# Editing a nanobody against a death-on-curing family toxin

The target was a death-on-curing family toxin of a type II toxin-antitoxin system, from an unclassified Methanoregula. The binder was a nanobody, numbered here sequentially along its chain. All structures and outcomes below came from computer prediction, not experiment.

Target sequence: MKAGILSEKEITAREIIEIHADILRDFGGTSGIRDTGTLDYVIYQVNRSRKVIRKSSIILHGIATGHPFVDGNKRTAFVAADNLVRDQGYLISATDEEVVSFMIEVAEYKHTRESVETWLKEKTGL

Starting design: EVQLQESGGGLVQAGGSLRLSCAASGSIASVLALGWYRQAPGKQREVVAVIKRNGFINYVDSVKGRFTISRDNAKNTVYLQMNSLKPEDTAVYYCNVKLTDDVDDREWGKGTLVTVSS

Predicted starting complex, target first:
Amino acid sequence: MKAGILSEKEITAREIIEIHADILRDFGGTSGIRDTGTLDYVIYQVNRSRKVIRKSSIILHGIATGHPFVDGNKRTAFVAADNLVRDQGYLISATDEEVVSFMIEVAEYKHTRESVETWLKEKTGL
Amino acid sequence: EVQLQESGGGLVQAGGSLRLSCAASGSIASVLALGWYRQAPGKQREVVAVIKRNGFINYVDSVKGRFTISRDNAKNTVYLQMNSLKPEDTAVYYCNVKLTDDVDDREWGKGTLVTVSS
Repeated sequence: MKAGILSEKEITAREIIEIHADILRDFGGTSGIRDTGTLDYVIYQVNRSRKVIRKSSIILHGIATGHPFVDGNKRTAFVAADNLVRDQGYLISATDEEVVSFMIEVAEYKHTRESVETWLKEKTGL
Repeated sequence: EVQLQESGGGLVQAGGSLRLSCAASGSIASVLALGWYRQAPGKQREVVAVIKRNGFINYVDSVKGRFTISRDNAKNTVYLQMNSLKPEDTAVYYCNVKLTDDVDDREWGKGTLVTVSS
């Protein structure tokens, strides 16, 4: 099965869905898309930006708060954002515990898209 | 536009070392990031090591403790010291400069082949 590597120029809903399917395979949970409109909106917003960290923040925040999937939204949000930064040569320097804590805060609406962008800049050394 | 040329690749036995160099045609002092990537046969290119303008350095987990990225701004050169090489490190190694955070604002070298025999 093809790995869920995000295109640096155009990100598609299919790529995000493939990442989500891989996450459910590895970690379990109920499959399915809760709201295709939510996912389409995130993709639309991501593809309007040309800045790597901005794009990653839109994906991470949009999926974690918008819940386009039945399960696995936090993990899908992080993995998709991480894949995008890695494709561009960035590595997120954070422990697993820091990531889990941050993603819980994002899912609890404690972060704006902008504060997610700031966190990503800090953790990638920008 | 910065042009990049890698050198230092070759055939080495497992456990051995190689030092890769990447010569840039212009100044690397102010670029956003410098990095090494690798692409193994049949796999996608992956980041190996990155050094940022502010001195931040990071490595992919599989090479931590074995590989060291460094730079010499006076020579416009970036290096990758590769120690304790494993067959899994076999790949074409590319250097990369990231000029800005724009997705297209990066330049690649032509690559240098590293083959690690068991």

The binder's CDR3 loop lay along target R50 to I53, pairing backbone with backbone and forming salt bridges to R50. CDR1 and CDR2 covered the target's tail, T124 to L126. Framework residues Y37 and V47, together with CDR2, met the target loop from G89 to L91. The starting design served as the first running best.

## Step 1: N54S

Binder N54, in CDR2, hydrogen-bonded to the backbone of target G125. Relative to the running best, N54S was predicted to bind far better, and it was carried forward.

Serine kept the bond with a shorter side chain. CDR3 gained packing on target Y90 and K51 but lost some polar contacts, including salt bridges to R50 and E8. These trades did not readily explain so large a gain.

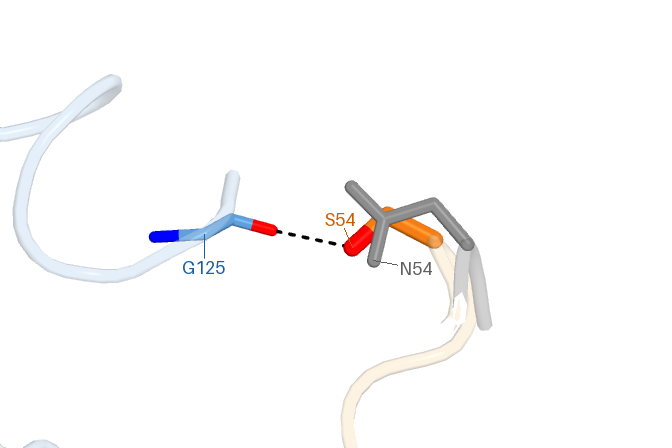
N54S beside target G125, with the old side chain gray, the new one orange and target residues blue. The close-ups each come from a single predicted structure, whose polar contacts are dashed; the text counts only contacts that most of the models share.

## Step 2: N58A and D101F

Binder N58, in CDR2, packed on target L91. D101, in CDR3, hydrogen-bonded to target V52, I53 and Y90. The pair's effect on predicted engagement was a large reduction.

No reliable pose emerged. Phenylalanine cannot make aspartate's side-chain hydrogen bonds, and alanine offers little packing, so either edit could have been responsible.

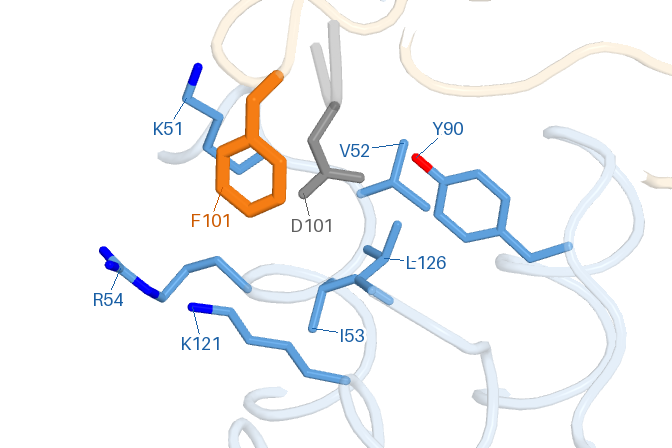
D101F overlaid on the earlier pose, near target K51 to R54, Y90 and K121.

## Step 3: Y59W

Binder Y59, in CDR2, only grazed target L91. The Y59W variant was predicted to be a much weaker binder than the running best.

Its position on the target became uncertain. So faint a contact explained little, though the larger ring may have disturbed the nanobody's own strand.

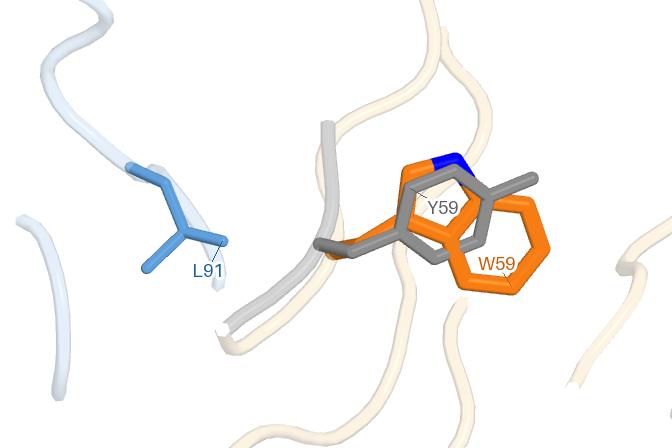
Y59W beside target L91.

## Step 4: K98N

Binder K98, early in CDR3, packed on target Y90. Relative to the running best, K98N was expected to bind far worse.

The complex could not be modelled with confidence. In this background, lysine's long hydrocarbon stem may have supplied packing that asparagine could not replace.

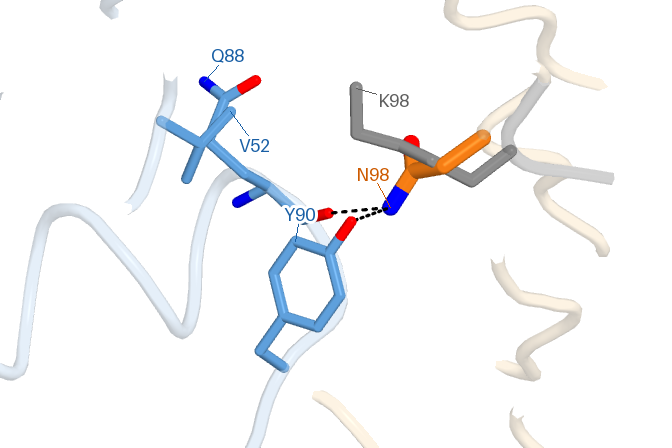
K98N near target V52, Q88 and Y90.

## Step 5: K52R and R106F

Binder K52, in CDR2, packed on target Y90 and L126 and hydrogen-bonded to the T124 backbone. R106, in CDR3, bonded to the target D87 backbone and packed on Q88. Together the edits reduced predicted engagement.

R52 packed on target Y90 and G125, and F106 on Q88 and G89. Both hydrogen bonds disappeared, as did binder D101's bond to target I53. The new packing apparently did not compensate.

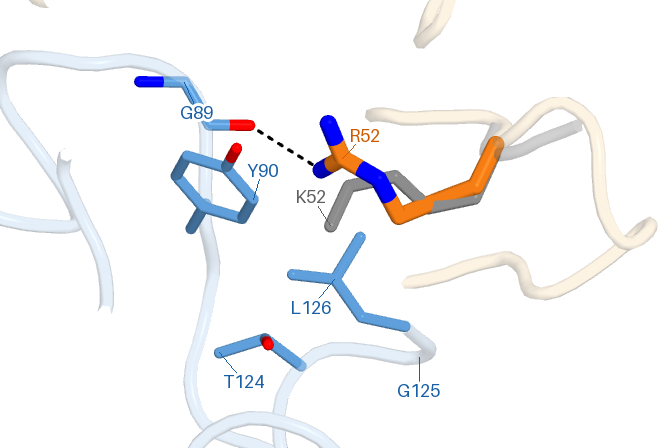
K52R near target Y90 and T124 to L126.

## Step 6: K52I and D101E

Binder K52 lay against target Y90 and L126, while D101 made its hydrogen bonds around target V52. The double variant was predicted to be a stronger binder and became the running best.

I52 packed on target Y90, G125 and L126, while E101 retained only the backbone pairing with V52. Isoleucine plausibly suited this hydrophobic patch better than a charged lysine, though neither edit was tried alone.

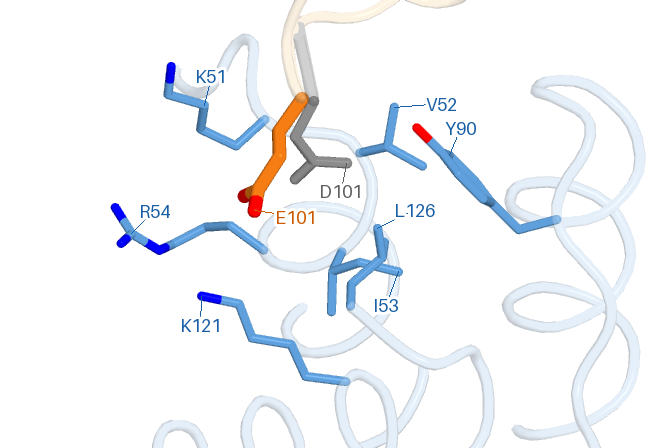
D101E near target K51 to R54, Y90 and K121.

## Step 7: L32W, N58V and E101Y

Binder L32, in CDR1, packed on target L126. N58 now both touched target L91 and bonded to its backbone, and E101 paired with target V52. Relative to the running best, this variant was predicted to bind far worse.

It had no dependable pose. Crowding by two large rings or the loss of polar groups could have been the cause.

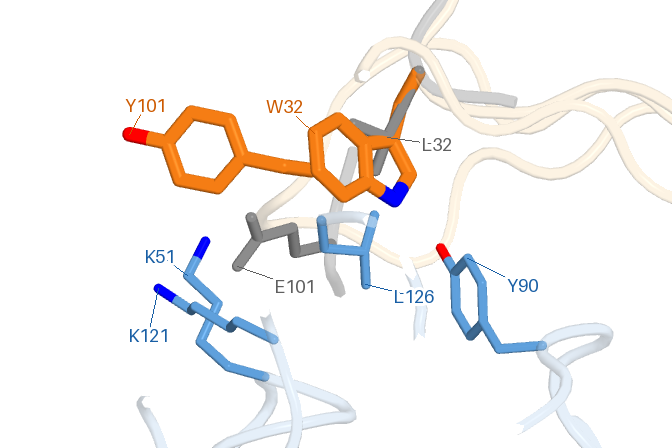
E101Y and L32W overlaid on the earlier pose, near target K51, Y90, K121 and L126.

## Step 8: V103F and R106K

Binder V103, in CDR3, paired with the target R50 backbone and nestled among V52, K55 and Q88. R106 contacted target D87 and Q88. Computed engagement fell sharply with these edits.

No clear binding mode remained. Phenylalanine may have overfilled valine's niche, although lysine also lacks arginine's broad hydrogen-bonding head.

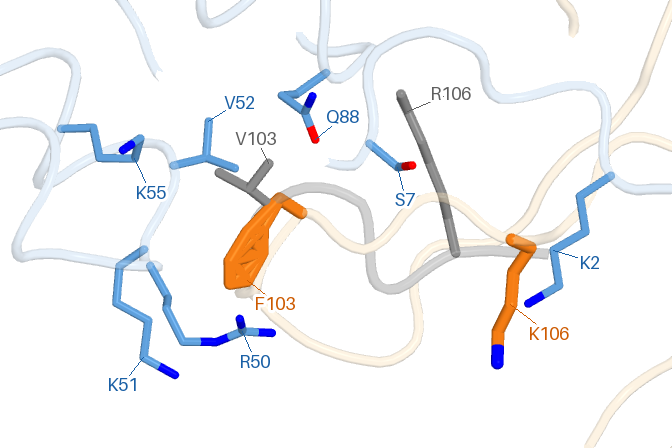
V103F and R106K overlaid on the earlier pose, near target R50, V52, K55 and Q88.

## Step 9: T100W and V103N

Binder T100, in CDR3, brushed target Y90, and V103 filled the niche beside target V52. This variant was predicted to be a far weaker binder than the running best.

Its placement was unresolved. Asparagine may have been too polar for the niche, or tryptophan too large for the loop.

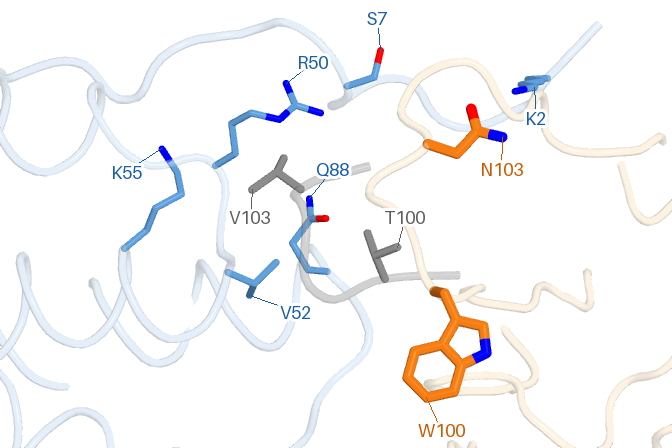
V103N and T100W overlaid on the earlier pose, near target R50, V52, K55 and Q88.

## Step 10: I52F and E101L

Binder I52 packed on target Y90, G125 and L126, and E101 paired with target V52. Relative to the running best, the pair was expected to bind much worse.

The prediction settled on no pose. Leucine could in principle keep a backbone pairing, so the lost charge or phenylalanine's bulk seemed likelier causes.

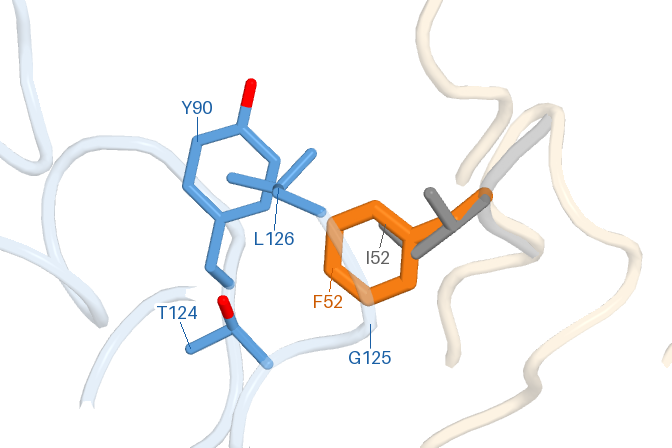
I52F overlaid on the earlier pose, near target Y90 and T124 to L126.

## Step 11: D102L, V103Y and R106K

Binder D102, in CDR3, formed salt bridges with target R50 and K51. V103 and R106 both packed on target Q88. The effect on predicted engagement was a steep decline.

No trustworthy complex resulted. Removing an acid from beside two basic residues was probably costly, but the other edits had also accompanied a large loss, in similar form, in step 8.

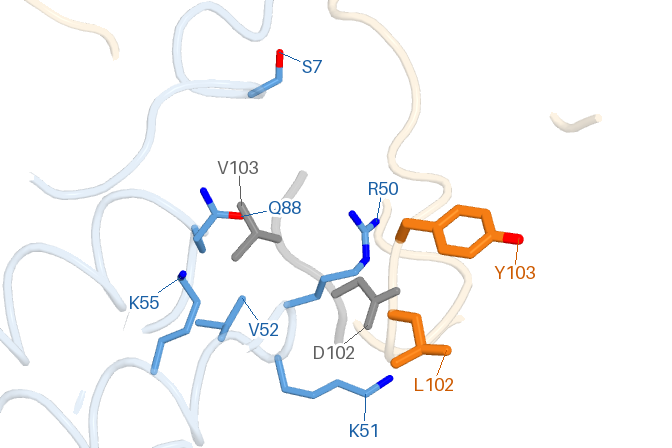
V103Y and D102L overlaid on the earlier pose, near target R50 to V52, K55 and Q88.

## Step 12: L32E and N58L

Binder L32 rested on target L126, and N58 packed against and hydrogen-bonded to target L91. The variant was computed to be a much weaker binder than the running best.

Its pose was indeterminate. Glutamate put a charge at a hydrophobic contact, and leucine removed a polar amide; either might have sufficed.

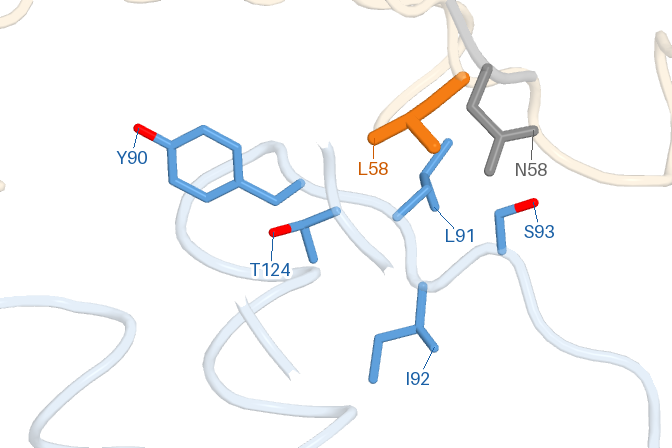
N58L overlaid on the earlier pose, near target Y90 to S93 and T124.

## Step 13: V31A

Binder V31, in CDR1, had no consistent contact with the target. Relative to the running best, V31A was predicted to bind worse.

Alanine made no steady contact either. Binder D104 and R106 lost contacts with target Q88, while Y37 gained a bond to its backbone and D104 a salt bridge to R50. The effect was presumably indirect, perhaps through loop shape.

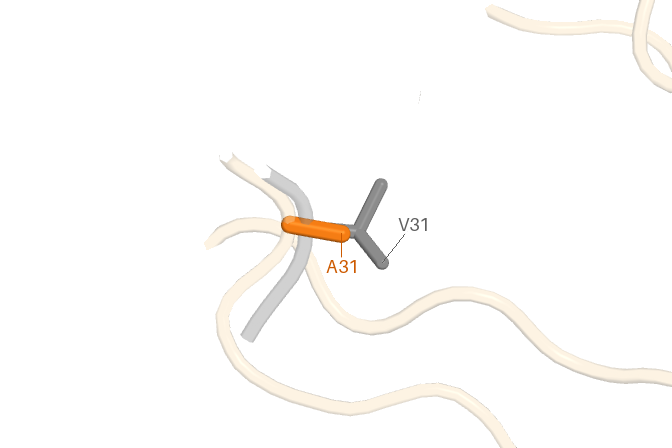
V31A, with no target residue close enough to draw.

## Step 14: K98N, L99W and T100S

Binder K98 now bonded to the target Q88 backbone and packed on G89 and Y90. L99 had no steady target contact, and T100 skimmed target Y90. The edits improved predicted engagement, and all were carried forward.

N98 kept the bond to Q88 and added one to Y90, while W99 and S100 made as little contact as their predecessors. Binder A33 gained packing on target Y90 and Y37 a bond to Q88, though N58 lost its bond to L91 and D102 its bridge to K51.

K98N alone had been strongly disfavored in step 4. Its effect therefore seemed to depend on context, whether these neighbors or the edits retained from step 6.

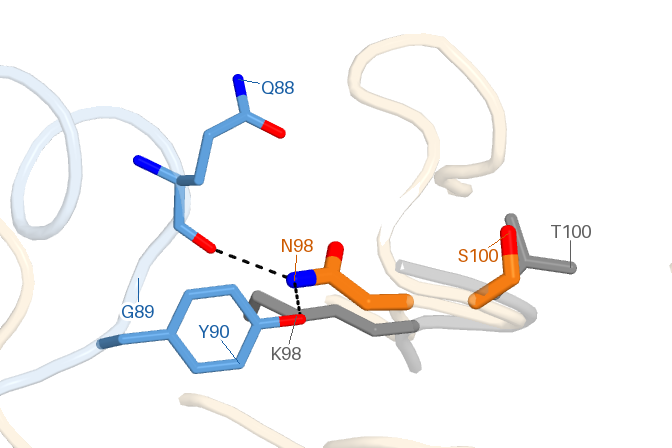
K98N and T100S near target Q88, G89 and Y90.

## Step 15: N58L and Y59M

Binder N58 packed on target L91, which Y59 touched only lightly. This variant was predicted to be a far weaker binder than the running best.

It lacked a credible pose. Both positions had changed in earlier losses, so neither edit could be singled out.

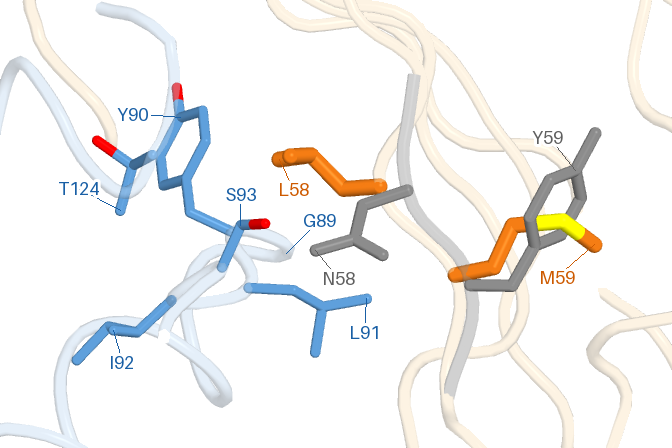
N58L and Y59M overlaid on the earlier pose, near target G89 to S93 and T124.

## Step 16: N58L

Binder N58, packed on target L91, was changed alone. Relative to the running best, N58L was expected to bind far worse.

Here a single edit was enough to leave the pose uncertain. Leucine might seem a natural partner for L91, but asparagine's flat, polar amide may have better suited the nearby target backbone.

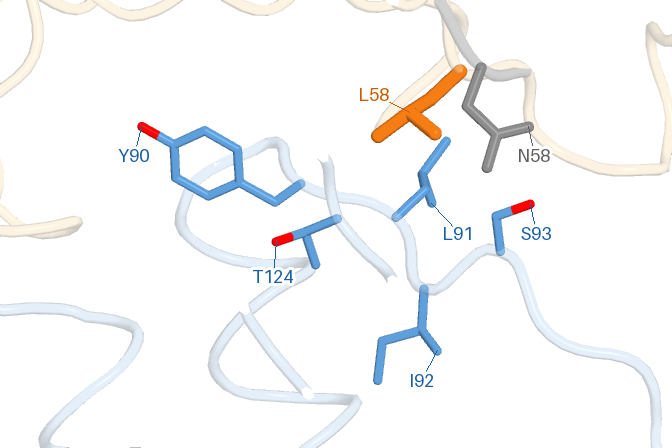
N58L overlaid on the earlier pose, near target Y90 to S93 and T124.

## What the target wants from a binder

The overall best came from step 14 and carried K52I, N54S, K98N, L99W, T100S and D101E. It had a confidently modelled interface and was predicted to bind far better than the start.

Final design: EVQLQESGGGLVQAGGSLRLSCAASGSIASVLALGWYRQAPGKQREVVAVIIRSGFINYVDSVKGRFTISRDNAKNTVYLQMNSLKPEDTAVYYCNVNWSEDVDDREWGKGTLVTVSS

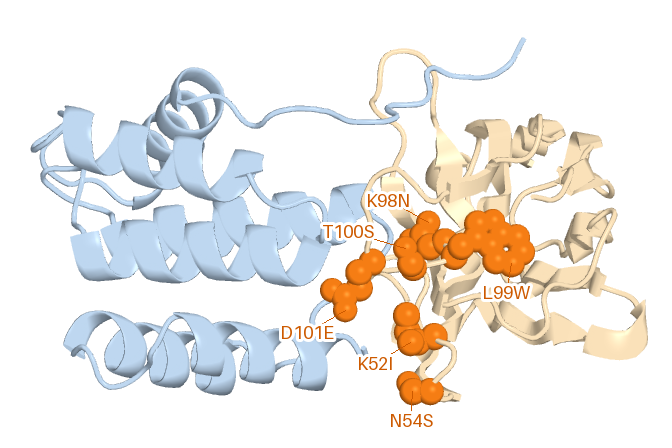
The final complex, with the target pale blue, the binder pale orange and side chains changed from the start as orange spheres.

The predictions favored a CDR3 that paired with the backbone of target R50 and V52 and met nearby positive charges with acids. In the final model, binder D102 and D104 formed salt bridges to target R50, and E101 to K121. Compact V103 fitted among target V52, K55 and Q88, while binder Y37, N98 and R106 hydrogen-bonded to the backbone from D87 to G89.

At target Y90 and L126, the predictions favored aliphatic side chains such as binder L32 and I52. They also favored a small serine at binder position 54, facing target G125, and asparagine at 58, beside target L91.

The clearest edits to avoid were N58L and Y59W, followed by V31A, each disfavored alone. Aromatic side chains at binder positions 32, 52, 101 and 103 also accompanied large predicted losses, but always alongside other edits, so that warning was less certain.